Side-chain changes in a minibinder against a bacterial phosphatase

A cysteine marked the centre of this binding site. It belongs to the low molecular weight phosphotyrosine protein phosphatase from Actinomycetes, where it sits at the start of the phosphate-binding loop. Every structure and binding effect here was computed, not measured.

Target sequence: MKKPSVLFVCVKNGGKSQMAAALARKKAGNAIDVFSGGTQPGNSLNEESRKSVEAVGASFKGEYPKPIDPDLLRSVDRVVVVGGTAQVDQVEGMRGSVETWDIDEPSLRGIEGEERMTLIRDEISKRVDALIAQLTSHC

Starting minibinder, 65 residues: GEKSFEERLQELNDILDFFEDDFLPHTEEERERIRRRLQRRFGENPELAYEIDYFFYYMYYYYHH

Structure prediction before any mutation:
Amino acid sequence: MKKPSVLFVCVKNGGKSQMAAALARKKAGNAIDVFSGGTQPGNSLNEESRKSVEAVGASFKGEYPKPIDPDLLRSVDRVVVVGGTAQVDQVEGMRGSVETWDIDEPSLRGIEGEERMTLIRDEISKRVDALIAQLTSHC
Amino acid sequence: GEKSFEERLQELNDILDFFEDDFLPHTEEERERIRRRLQRRFGENPELAYEIDYFFYYMYYYYHH
Repeated sequence: MKKPSVLFVCVKNGGKSQMAAALARKKAGNAIDVFSGGTQPGNSLNEESRKSVEAVGASFKGEYPKPIDPDLLRSVDRVVVVGGTAQVDQVEGMRGSVETWDIDEPSLRGIEGEERMTLIRDEISKRVDALIAQLTSHC
Repeated sequence: GEKSFEERLQELNDILDFFEDDFLPHTEEERERIRRRLQRRFGENPELAYEIDYFFYYMYYYYHH
């Protein structure tokens, strides 16, 4: 059986896409191949993001911000854009589909700091759970 | 304890990195509320105040044109 695969994308590949990837690796183990990339990769991983996933046993170990690999973009079963700013269009030759996760921004209602990050992480975690269920339910 | 400028700048940049991914989905009113809150938290330091306003100007210009 072919192992399902997912590419998580955001602008800088230092925060939301890395959080989603780390949570997916933690939750799915070897059941899913997990990748990430950025449309305009930054220089460093986001510290609050790293702390937030470490708090639930996930990790950014071995990660760094990186551009979207065009071969991965064409070959993965799912491309997930985390947040609405990064743009990934369906292109000729893509095997899978593209979807966008609009993630809540708690700071709009005055929630800041660690609580803000926890809420964002937990929303991403719920969406990752649903994605893993979708990707593995075809067995 | 007392945080250095570099520590405060890193803290600010960690917040702004996330807003970059959500800038386009939010309305101008929502973005302005976020900007004002950041100015209340960080803006007593003129260099941090400049970083906040530059971020919102740059993001508006770059992604809305």

The binder's first helix made most of the contacts. Its D21 lay against target C10, V11 and K16, while its F18 reached a patch that included target M19, M117 and I120. The second helix met the target from S107 to E112, and the third touched target Q40 and T85. Each mutant was made from, and compared with, the working design, meaning the best one so far.

The first mutant, F19→N/F23→L/Y63→V, was far less likely to bind, by the model. Binder F19 had rested on target E105, F23 had hydrogen-bonded through its backbone to target T85, and Y63 had leaned on that same threonine. The mutant could not be placed on the target reliably. Removing three aromatic rings may have cost too much buried surface, but no single mutation could be blamed. The starting sequence remained the working design.

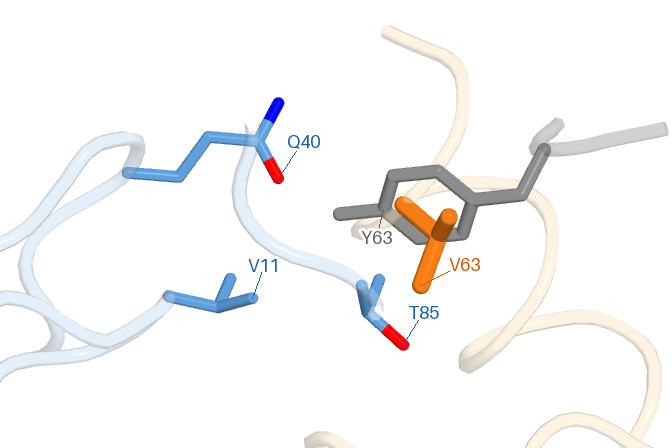
Y63→V, overlaid on the earlier pose, with the old side chain gray, the new one orange and target V11, Q40 and T85 blue. Dashes in these pictures mark polar contacts in a single prediction; the text counts only contacts that most of the models share.

I15→H/E30→Q had a large positive predicted effect and became the working design. In the first helix, I15 had only grazed target R116, whereas histidine lay against it and hydrogen-bonded to target S107. In the second helix, Q30 touched target L108 as the glutamate had, although binder H26 lost its contact with that leucine. A polar ring plausibly suited this polar patch, and shedding a negative charge near the target's glutamates may also have helped, but the contributions were not separated.

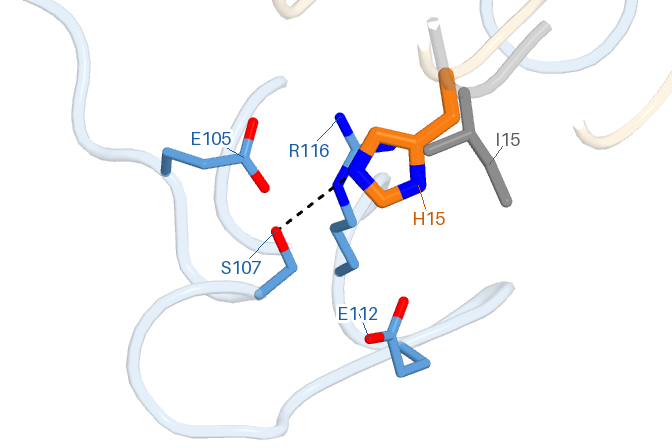
I15→H with target E105, S107, E112 and R116.

With P25→N, the model judged binding more likely, and the mutation was carried forward. At the end of the first helix, proline had sat against target G84. Asparagine instead formed a hydrogen bond to target D102. Its amide can donate to a carboxylate, which proline cannot do, and this probably explained the gain.

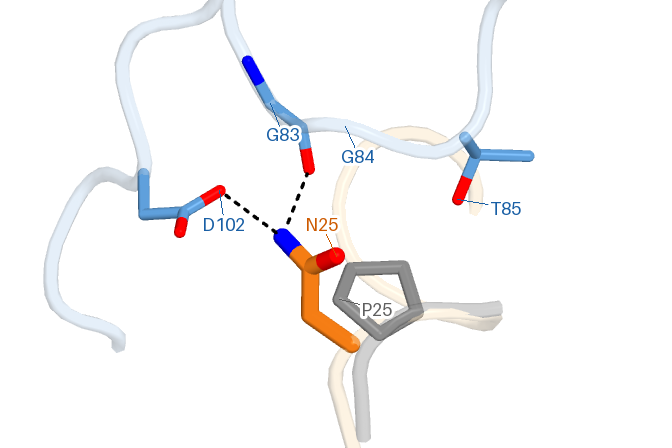
P25→N with target G83, G84, T85 and D102.

N45→D left the prediction essentially unchanged and was not kept. Neither residue made a lasting contact with the target from this binder loop. Elsewhere, binder H26 came to touch target E105 and binder D17 eased away from target K12, with no evident net consequence.

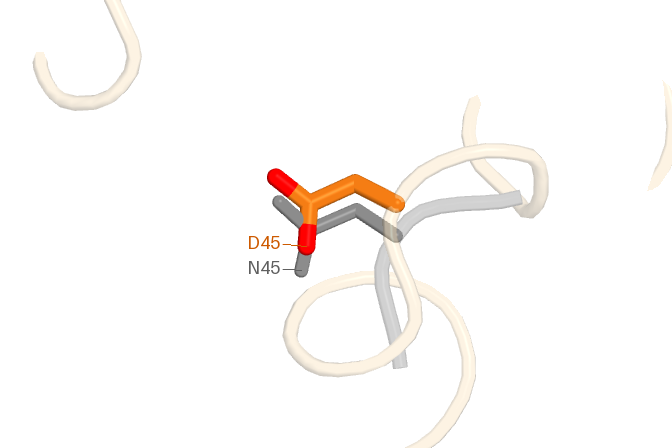
N45→D, with no target residue close enough to be drawn.

The predicted effect of D14→P was strongly negative. In the first helix, D14 had nestled against target N46, bonded to it through the backbone, and hydrogen-bonded to the backbone of target E47. Proline hardly reached N46, and neighbouring binder H15 lost its hold on target S107 and R116. Proline lacks a backbone NH and fits poorly within helices, so it probably distorted this whole stretch. The mutant was dropped.

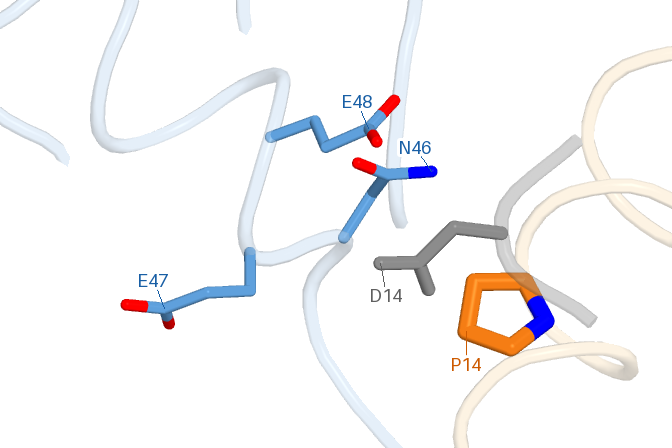
D14→P with target N46, E47 and E48.

F23→W had a positive predicted effect and joined the working design. Both residues made the same backbone hydrogen bond from the first helix to target T85, so the direct contacts did not explain the gain. The larger ring may have adjusted how the helix sat, since binder N25 now touched target G84 and binder D14 bonded to the backbone of target E48, albeit close to that residue's like charge.

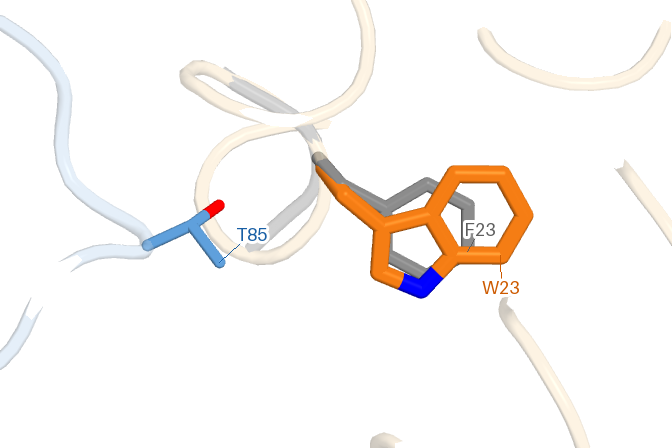
F23→W with target T85.

The mutant L24→V/R41→V was less likely to bind, by the model, and was set aside. In the first helix, V24 preserved the leucine's contacts with target T85 and added one with G84. In the second, V41 lost the arginine's salt bridge to target E112, although binder R37 picked one up. The bond from binder H15 to target S107 also disappeared. Losing the long, positive side chain was a plausible cause, but so was valine's weak preference for helices at either position.

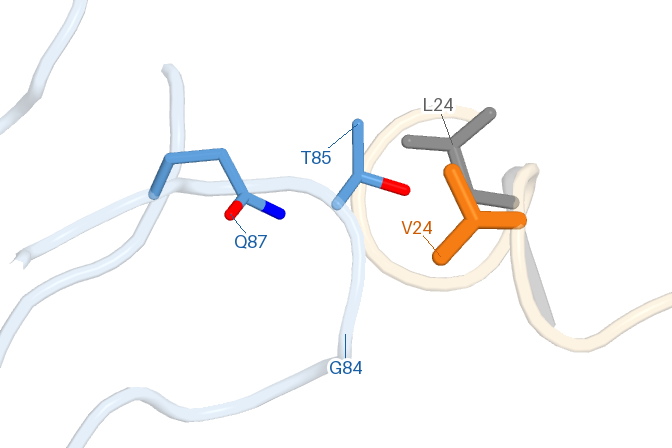
L24→V with target G84, T85 and Q87.

For H26→F/I34→L/Y62→K, the predicted effect was positive, and all three mutations were carried forward. In the loop after the first helix, H26 had touched target L108, while phenylalanine covered both L108 and E105. Binder L34 met target S107 and L108 as isoleucine had. In the third helix, K62 kept a hydrogen bond to target Q40 without the tyrosine's close packing. Binder F19 also settled against target E105 and S107, while binder E20 lost its salt bridge to target K12. A snugger nonpolar cluster around target L108 may have been responsible, though no mutation was tested alone.

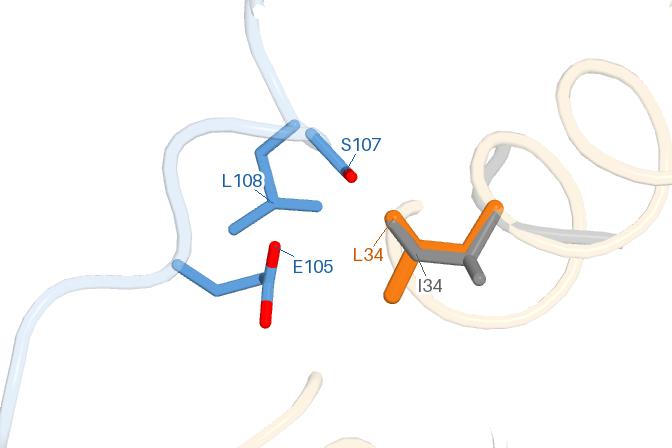
I34→L with target E105, S107 and L108.

H15→N was neutral in the prediction, so histidine stayed. The histidine had hydrogen-bonded to target S107 and E112 while lying against R116. Asparagine replaced all this with a hydrogen bond to that arginine. Apparently one set of polar contacts could stand in for another here.

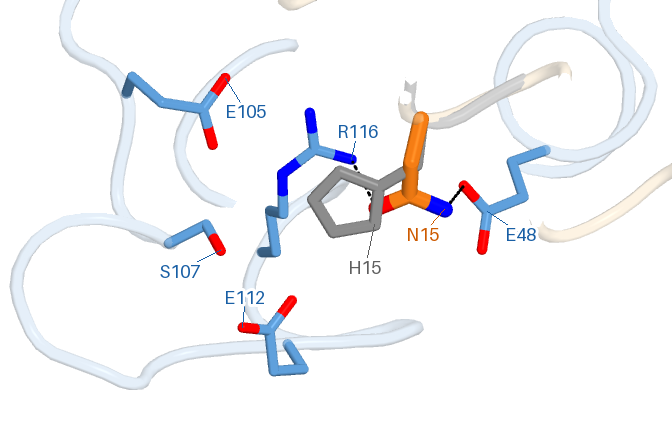
H15→N with target S107, E112 and R116.

F19→W made the design far less likely to bind, by the model, and was discarded. From the first helix, phenylalanine had fitted against target E105 and S107. Tryptophan still touched E105 and even hydrogen-bonded to S107, while binder R41 lost its packing against target E112. These modest shifts did not account for so large a drop. The bigger ring may have crowded its neighbours, and the new hydrogen bond was no guarantee of improvement.

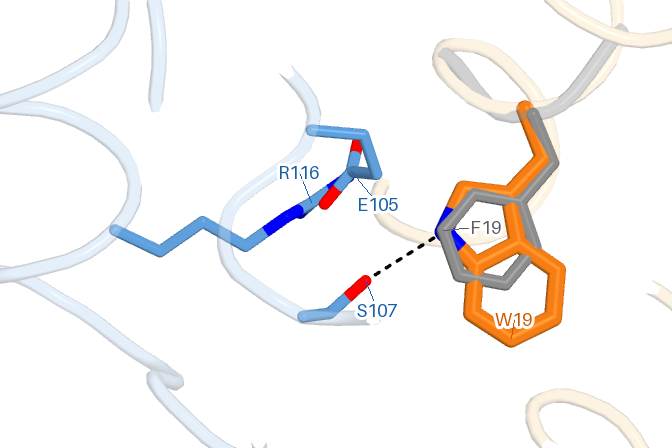
F19→W with target E105, S107 and R116.

The predicted effect of L34→F was negative, and leucine was retained. It had fitted closely against target S107 and L108, which phenylalanine only brushed. Binder F19 also lost contact with target E105 and S107, and binder R41 loosened against target E112. The bulky, rigid ring probably fitted badly where the two binder helices met the target.

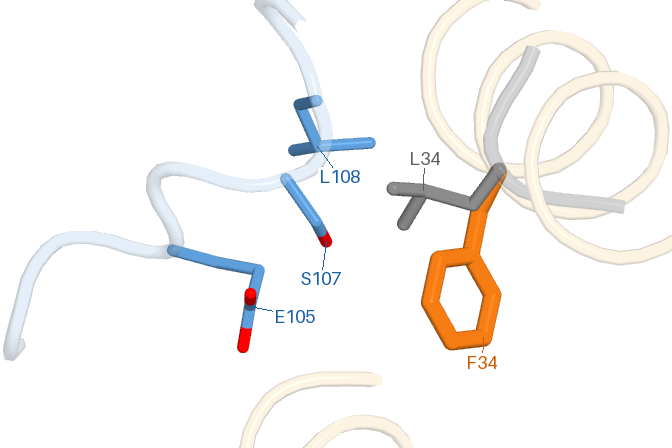
L34→F with target E105, S107 and L108.

H15→I/L24→A/Q30→E was about as likely to bind as the working design, by the model, and was not adopted. Binder I15 gave up the hydrogen bonds to target S107 and E112 and scarcely reached R116. Binder A24 kept the leucine's contacts with target T85, and E30 still touched target L108. This mutant reversed the pair of mutations that had earlier brought a large gain. Either alanine, which favors helices, offset the loss, or the intervening changes had made that pair less important. A mutation's value can depend on the sequence around it.

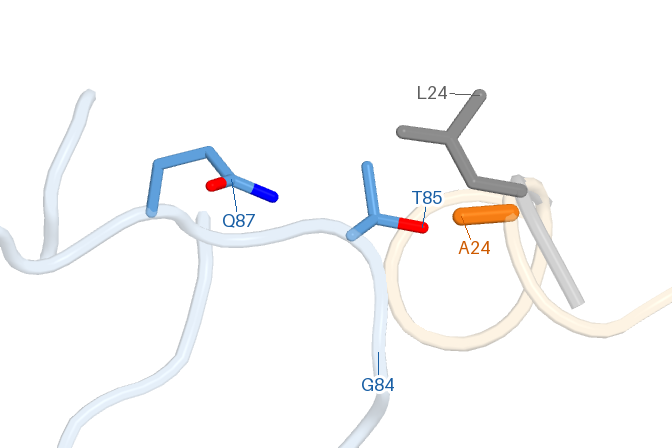
L24→A with target G84, T85 and Q87.

D21→I lowered the modelled likelihood of binding and was rejected. Isoleucine still lay against target C10 and K16 and preserved the backbone bonds to target G84 and T85. It could not, however, make the aspartate's hydrogen bond to the backbone of target V11. Placing a hydrocarbon in this pocket probably left polar backbone groups without a partner.

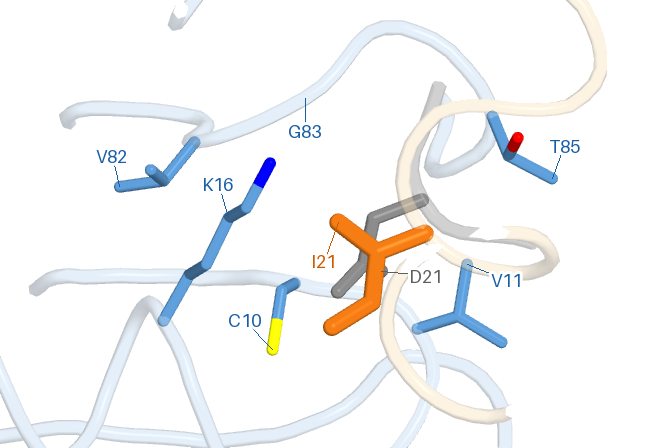
D21→I with target C10, V11, K16 and T85.

F19→E/F26→I/R41→K had a large negative predicted effect and was not kept. Binder F19 and F26 had together covered target E105, S107 and L108, and binder R41 had paired with target E112. No dependable arrangement of the complex emerged, so the new contacts were unknown. A glutamate beside target E105 could have been repelled, but the other mutations may have contributed.

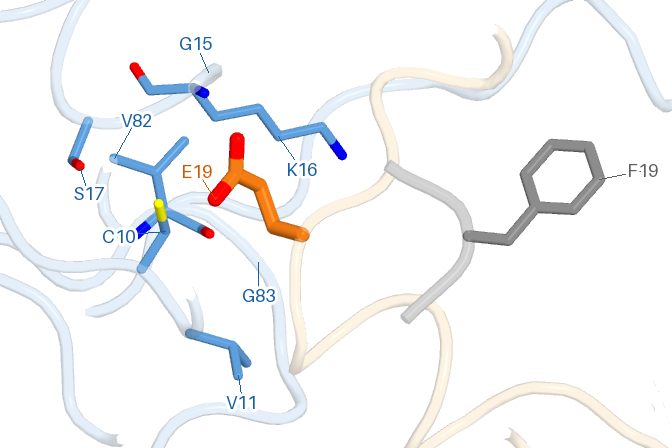
F19→E, overlaid on the earlier pose, with target C10, V11, G15 and K16.

With D17→E, the prediction hardly moved, and aspartate stayed. In the first helix, D17 had formed a salt bridge with target K12. The longer glutamate still touched that lysine but hydrogen-bonded instead to target N46 and the backbone of target G14 and G15. The exchange appeared to be an even one.

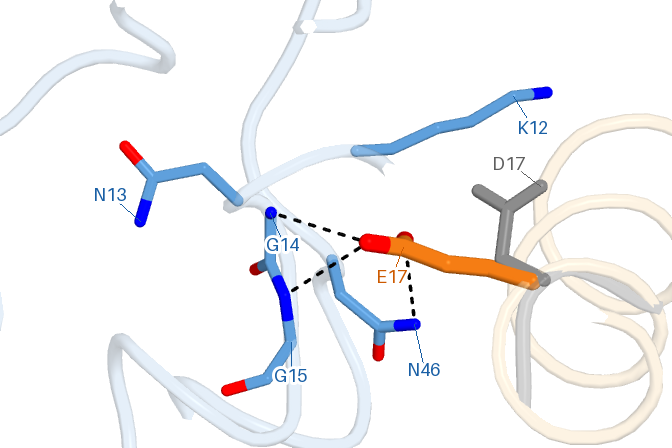
D17→E with target K12, G14, G15 and N46.

D21→N made no appreciable difference to predicted binding, leaving the working design as it was. Asparagine lost the close fit against target C10 and K16, but kept the hydrogen bonds to target V11, G84 and T85 and added one to the backbone of target V82. Taken with the isoleucine result, this suggested that hydrogen bonding mattered more in the pocket than negative charge.

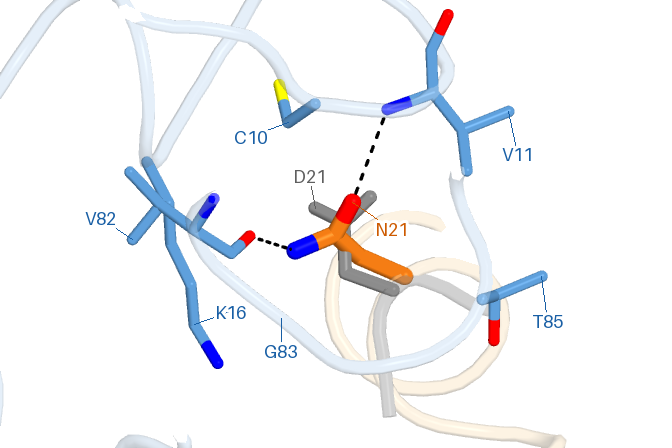
D21→N with target C10, V11, K16 and V82.

The best design overall carried I15→H/F23→W/P25→N/H26→F/E30→Q/I34→L/Y62→K. By the model, it was far more likely to bind than the starting sequence, and its interface was predicted with confidence.

Final sequence: GEKSFEERLQELNDHLDFFEDDWLNFTEEQRERLRRRLQRRFGENPELAYEIDYFFYYMYYKYHH

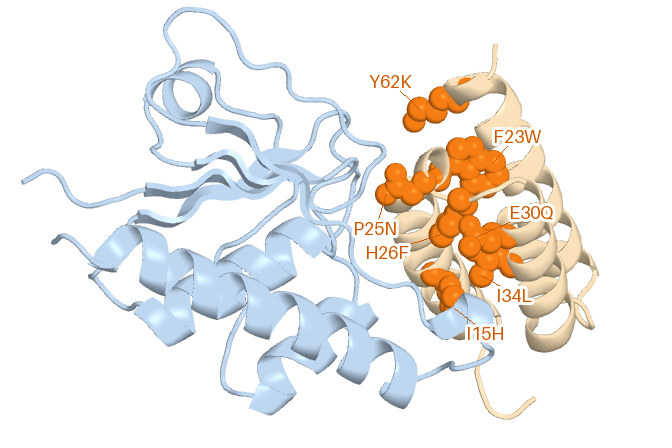
The final complex, with the target pale blue, the binder pale orange and the side chains that differ from the start as orange spheres.

Against this target, the predictions favored a first helix that placed a small hydrogen-bonding side chain, aspartate or asparagine, at position 21 beside target C10 and V11, with the surrounding backbone bonded to target G84 and T85. They also favored tryptophan at binder position 23 and asparagine at 25, the latter within reach of target D102. Binder F18 on the nonpolar patch and D22 opposite target K16 persisted in the final interface, but were never mutated.

Along target E105 to L108, the favored surface was nonpolar and closely sized, with phenylalanine at binder position 19, an aliphatic residue at 34 and, less certainly, phenylalanine at 26. Arginine at binder position 41, facing target E112, had support only from combined mutations. Binder position 15 accepted histidine or asparagine, and even isoleucine in one combination, while 17 accepted either acid. The predictions argued against proline at 14, a nonpolar residue at 21, bulkier side chains at 19 or 34, and stripping several aromatic rings from the interface at once.